Interviewer: The target is a SnoaL-like domain-containing protein from Lentilactobacillus.

Target sequence: MSEKEQTINQYFQLSDQASKSQAALHSIIELFADDAEIFGATGETCAGTKAITNFFTDFFNRNVKLKHLCHVFMADNHYKAEWAVSGQKKTGDLFALHGYDTYEFDSTNHIKYLKVTIAN

Starting nanobody, numbered sequentially along the chain: QVQLVESGGGLVQAGGSLRLSCAVSGRISNYIGMGWFRQAPGKEREFVATIYRIKGTTLYADSVKGRFTISRDTAKNMVFLQMNSLKIEDTALYYCAVFLLDDDDDDDDDEIYIYWGQGTQVTVSS

Designer: All structures and binding effects discussed here are computed predictions, not measurements.

Interviewer: Round one is L101S, in the binder's CDR3. What happens?

Designer: It is expected to reduce affinity sharply. L101 rests against Q13 and L14 on a target helix, and with serine the binder has no reliable placement. A small, polar side chain probably cannot replace leucine's nonpolar cover. The starting design remains the parent.

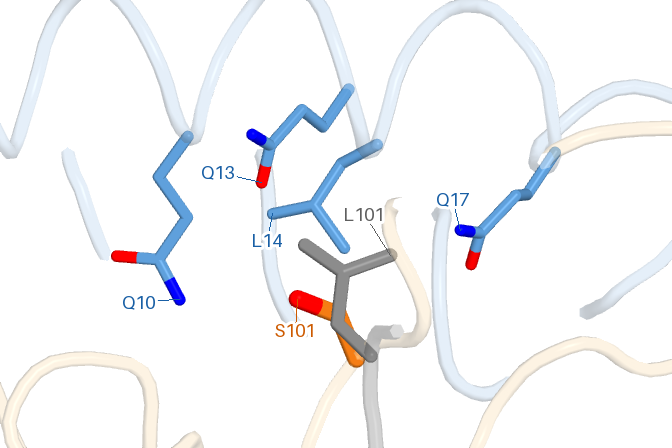
L101S near target Q13 and L14, with the old side chain gray, the new one orange and target residues blue. Throughout, dashed lines are the polar contacts of just the one model drawn; only those that persist from model to model count as bonds in the text.

Interviewer: What about I32F, in CDR1?

Designer: A large reduction in affinity is expected. I32 lies against the target's A23 and S27, whereas the phenylalanine variant cannot be docked with confidence. Those small residues let the binder come close, so a rigid ring may be too bulky. We keep isoleucine.

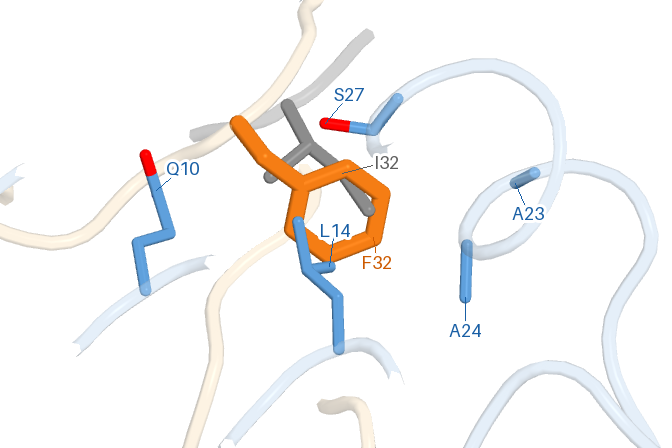
I32F beside target L14, A23 and S27.

Interviewer: Round three pairs Y52H in CDR2 with D110P in CDR3.

Designer: Together they are expected to reduce affinity greatly. Y52 lies across target A23, H26 and E30, while D110 touches Q13 and hydrogen-bonds to Q17 through its backbone. No dependable binding mode remains. Histidine offers a smaller ring, and proline restricts the backbone and lacks an amide hydrogen, so either could be responsible. Neither is kept.

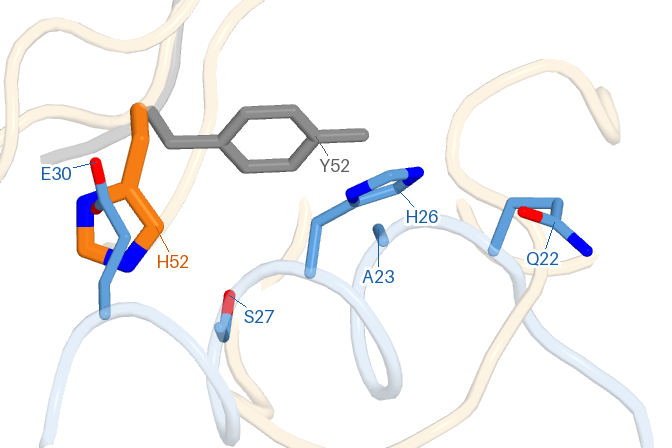
Y52H near target A23, H26 and E30, with the variant laid onto the parent's pose.

Interviewer: How does L101N fare?

Designer: It too is expected to reduce affinity by a wide margin, and is dropped. Leucine's contacts with target Q13 and L14 give way to an uncertain complex. Asparagine is close to leucine in size but polar, which suggests that this spot needs nonpolar surface as well as volume.

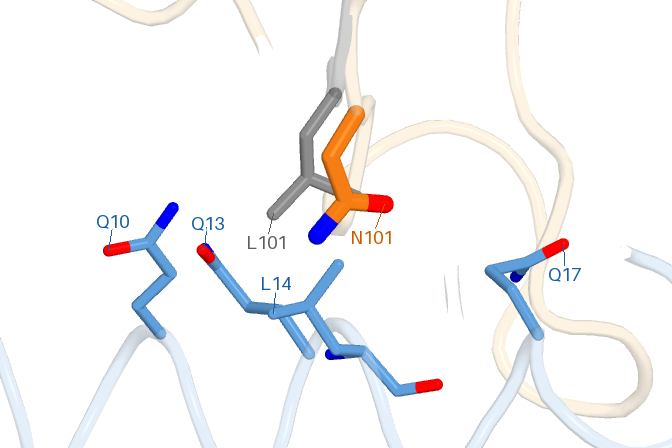
L101N near target Q13 and L14, superimposed on the parent's pose.

Interviewer: Round five tries I112V in CDR3.

Designer: This substitution is expected to enhance affinity, and the variant becomes the parent. Isoleucine sits against target Q17 and A24. Valine keeps Q17 but meets the loop residue S21 instead of A24. Losing a methyl group may let it settle more comfortably while remaining nonpolar and branched near the backbone.

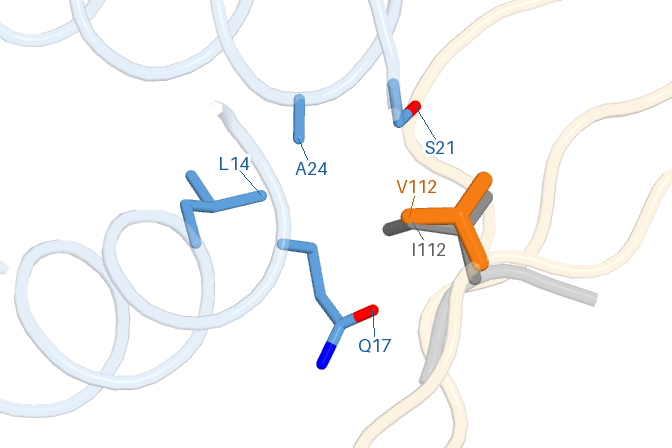
I112V among target Q17, S21 and A24.

Interviewer: And F99P, also in CDR3?

Designer: Affinity is expected to be greatly reduced. F99 leans on target A23, and the proline variant finds no convincing fit. Proline removes the aromatic ring and may also distort the start of the loop, though I cannot separate those effects. F99 stays.

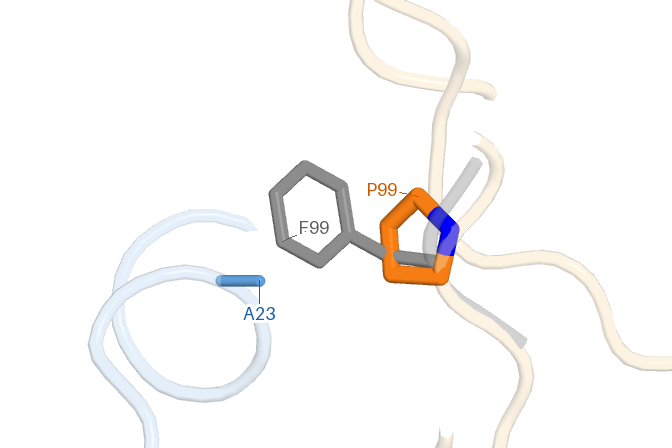
F99P beside target A23.

Interviewer: Round seven combines T57N in CDR2 with L101F.

Designer: The pair is expected to reduce affinity severely, so the parent stands. T57 hydrogen-bonds to target E30 through both backbone and side chain, and L101 in this parent touches L14. With both replaced, the binder's position is unresolved. Phenylalanine might crowd the helix, or asparagine might disturb the bonding around E30.

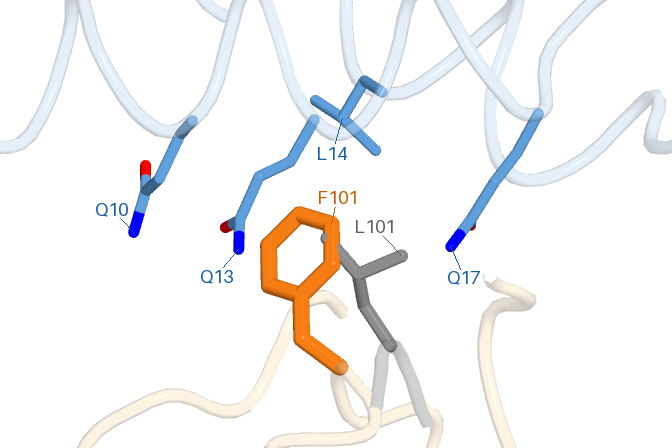
L101F near target Q13 and L14.

Interviewer: What does D110Y do?

Designer: It is expected to enhance affinity, and is carried into the new parent. By now D110 only makes its backbone hydrogen bond to target Q17. Tyrosine preserves that bond and adds packing against Q13, plausibly because a broad ring can cover a glutamine side chain. Its binder neighbors also engage: D109 forms a salt bridge with target K67, and E111 settles against Q17. The benefit may therefore be spread along the loop.

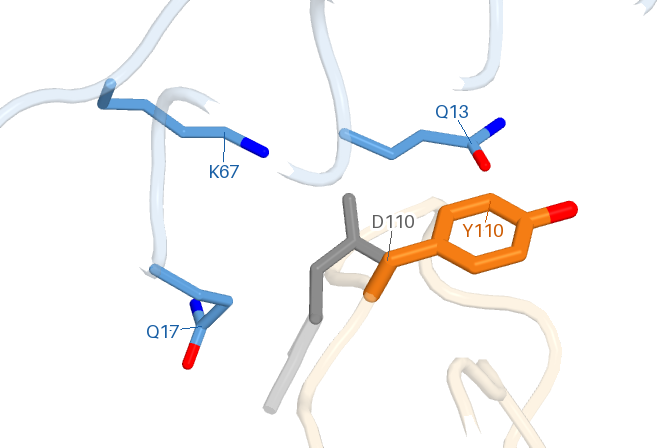
D110Y with target Q13, Q17 and K67.

Interviewer: Round nine brings I32L and T57G together.

Designer: The combination is expected to enhance affinity, and both substitutions join the parent. L32 retains isoleucine's contacts with target A23 and S27 and also reaches L14, a natural nonpolar partner. T57 had been hydrogen-bonding to E30 through its side chain, while G57 does so through its backbone. Leucine's reach or glycine's flexibility could each help, but neither is tested alone.

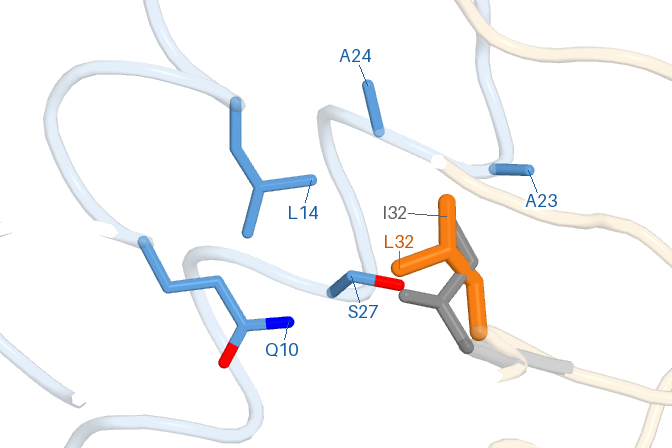
I32L among target L14, A23 and S27.

Interviewer: Next is Y52V. What is the outcome?

Designer: A steep reduction in affinity is expected, so tyrosine stays. Y52 spans target A23, H26 and E30, and with valine no trustworthy complex emerges. This time the substitution is isolated, and it suggests that a short side chain cannot replace the ring along that helix face.

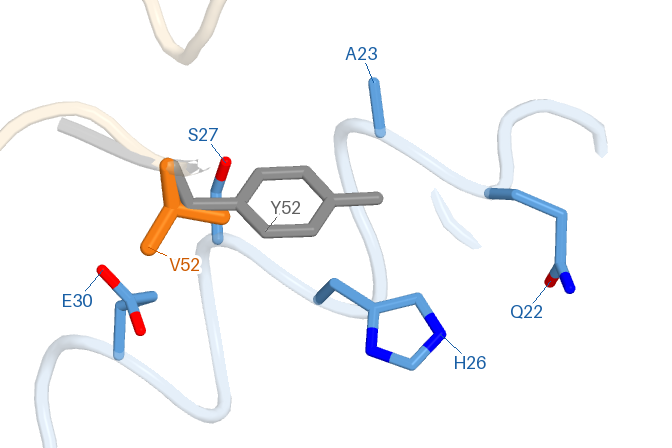
Y52V near target A23, H26 and E30, overlaid on the parent's pose.

Interviewer: How about V112Q?

Designer: That is expected to reduce affinity substantially, and is not kept. Valine nestles against target Q17 and S21, but glutamine makes no lasting contact. Elsewhere, binder L32 trades S27 for A24, Y110 loses Q13, and L101 picks Q13 up. A longer, polar side chain seems to suit the site poorly and shift the wider interface.

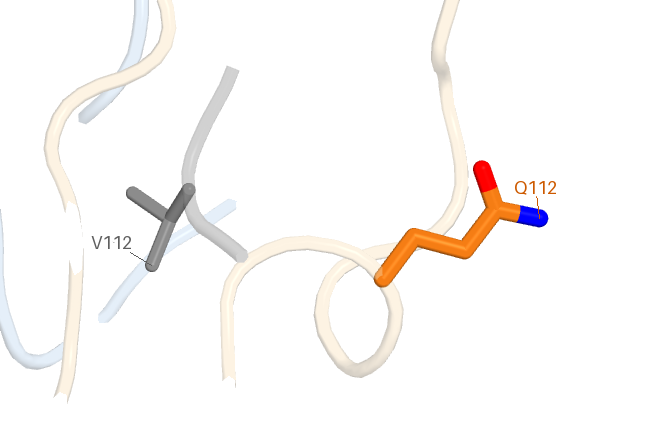
V112Q, with the parent laid onto the new pose and no target residue close enough to be drawn.

Interviewer: Round twelve is K55D, in CDR2.

Designer: Here affinity is expected to be drastically reduced. K55 forms a salt bridge with target D34, hydrogen-bonds to the backbone of F32, and lies against E30 and H110. Its own backbone also bonds to E30. The aspartate variant has no credible docking, probably because it cannot reach as far and brings negative charge near E30 and D34. Lysine is retained.

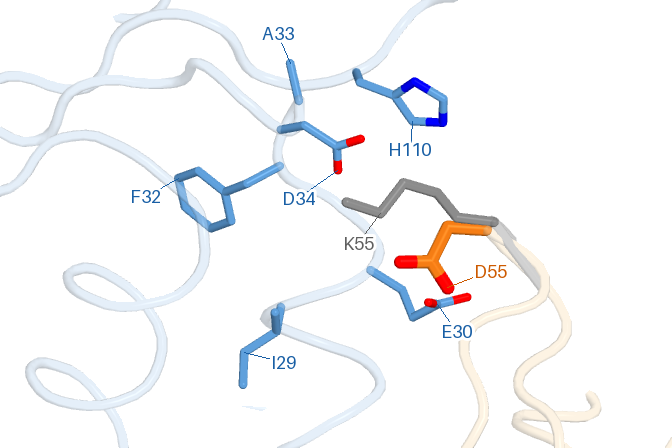
K55D near target E30, F32, D34 and H110, placed on the parent's pose.

Interviewer: What happens with Y52R and G56R, both in CDR2?

Designer: They are expected to reduce affinity heavily, and both are discarded. In the parent, Y52 covers target A23, H26 and E30, and the G56 backbone bonds to E30. With the arginines, the placement becomes unreliable. Positive charge might seem a match for E30, but losing the ring or crowding the glycine turn could outweigh any attraction.

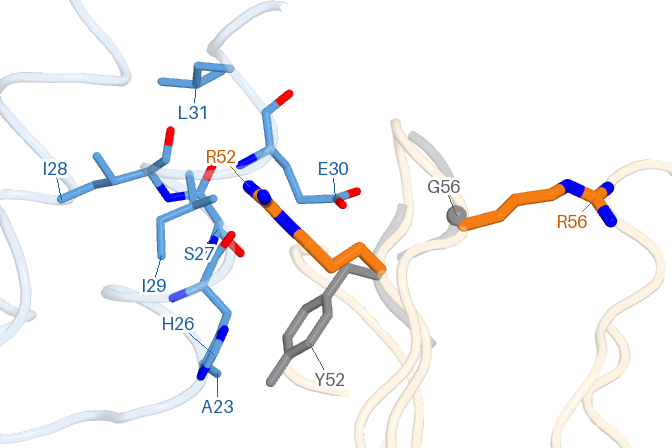
Y52R and G56R near target A23, H26 and E30, with the variant laid onto the parent's pose.

Interviewer: Round fourteen pairs L101V with Y110F.

Designer: The expected result is greatly reduced affinity, leaving the parent unchanged. L101 touches target L14, while Y110 covers Q13 and bonds to Q17 through its backbone. The variant yields no well-defined complex. Valine may fall short of L14, or tyrosine's hydroxyl may matter, although the contacts show no specific role for it.

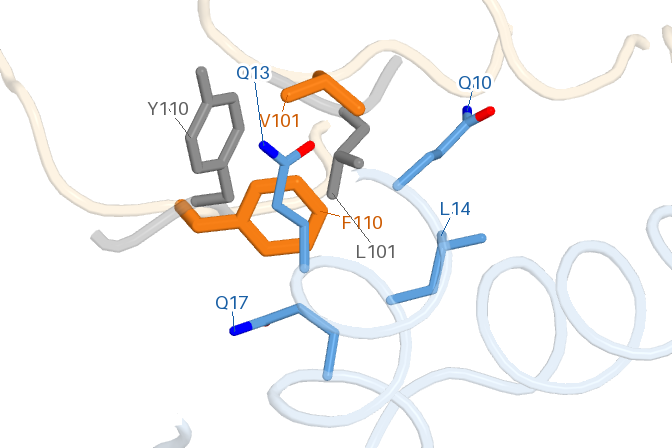
L101V and Y110F near target Q13, L14 and Q17, superimposed on the parent's pose.

Interviewer: And D109N, in CDR3?

Designer: It is expected to leave affinity about the same. The salt bridge from D109 to target K67 becomes a hydrogen bond from asparagine. A neutral partner of similar shape appears adequate, so the charge may contribute little. The parent keeps D109.

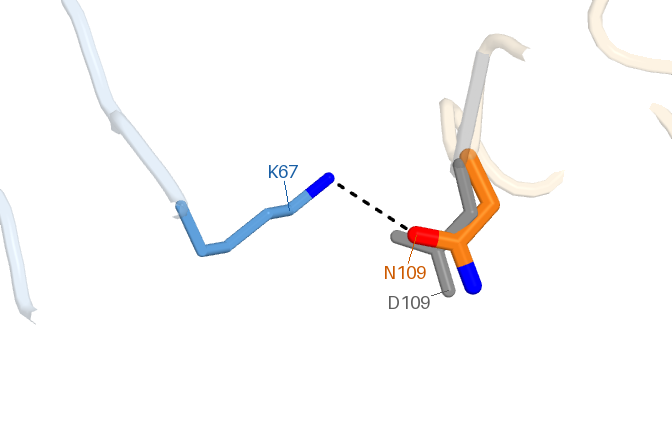
D109N beside target K67.

Interviewer: What does V112L do?

Designer: It is expected to reduce affinity considerably, so valine stays. Where valine sits against target Q17 and S21, leucine only grazes those residues, A23 and A24. Binder L32 also loses A23, although L101 gains Q13. Leucine is nonpolar too, so the likely problem is shape, since it is larger and branches farther from the backbone.

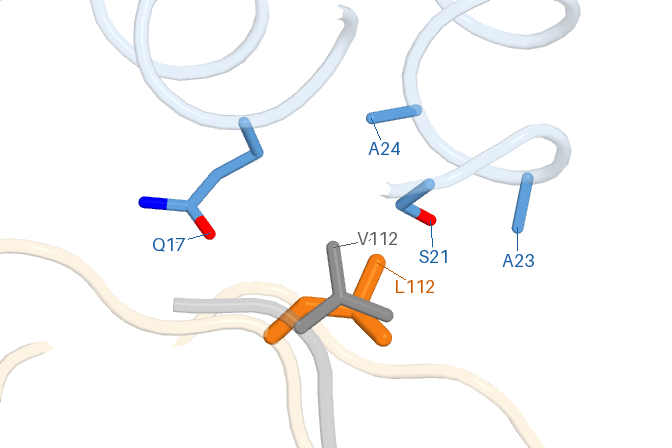
V112L near target Q17, S21, A23 and A24.

Interviewer: Which design comes out best overall?

Designer: The parent from round nine, carrying I32L, T57G, D110Y and I112V. It is expected to enhance affinity greatly over the start, and its modelled interface is confident.

Final sequence: QVQLVESGGGLVQAGGSLRLSCAVSGRISNYLGMGWFRQAPGKEREFVATIYRIKGGTLYADSVKGRFTISRDTAKNMVFLQMNSLKIEDTALYYCAVFLLDDDDDDDDYEVYIYWGQGTQVTVSS

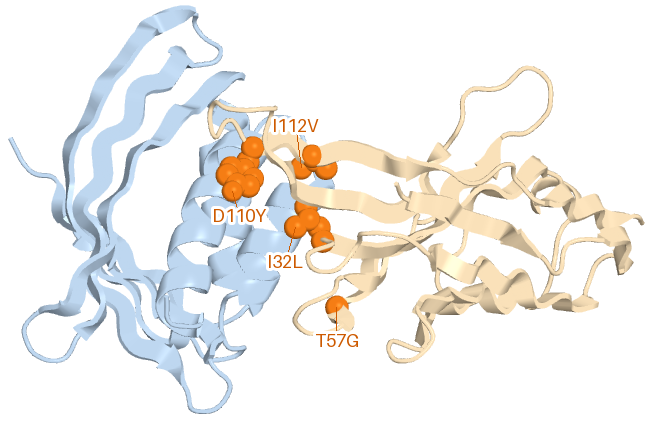
The whole final complex, with the target pale blue, the binder pale orange and the side chains of I32L, T57G, D110Y and I112V as orange spheres.

Interviewer: So what does this target want from a binder?

Designer: The predictions favor a CDR2 wrapped around target E30, with backbone hydrogen bonds from I54, K55, G56 and G57. Position 55 wants a long, positive side chain reaching D34, and position 52 a broad ring, as in tyrosine, across A23, H26 and E30. I54 against L31 and L59 against H26 add packing, though neither is varied.

On the target's helices, the predictions favor fitted nonpolar side chains: L32 against L14, A23 and S27, F99 on A23, and L101 on L14. They also favor compact V112 beside Q17 and S21, and Y110 over Q13 with its backbone bonded to Q17. Opposite K67, either aspartate or asparagine serves at 109.

They argue against phenylalanine at 32, valine at 52, negative charge at 55, proline at 99, small or medium polar residues at 101, and leucine or glutamine at 112. Substitutions that fare poorly only in pairs deserve caution, but their individual effects remain unknown.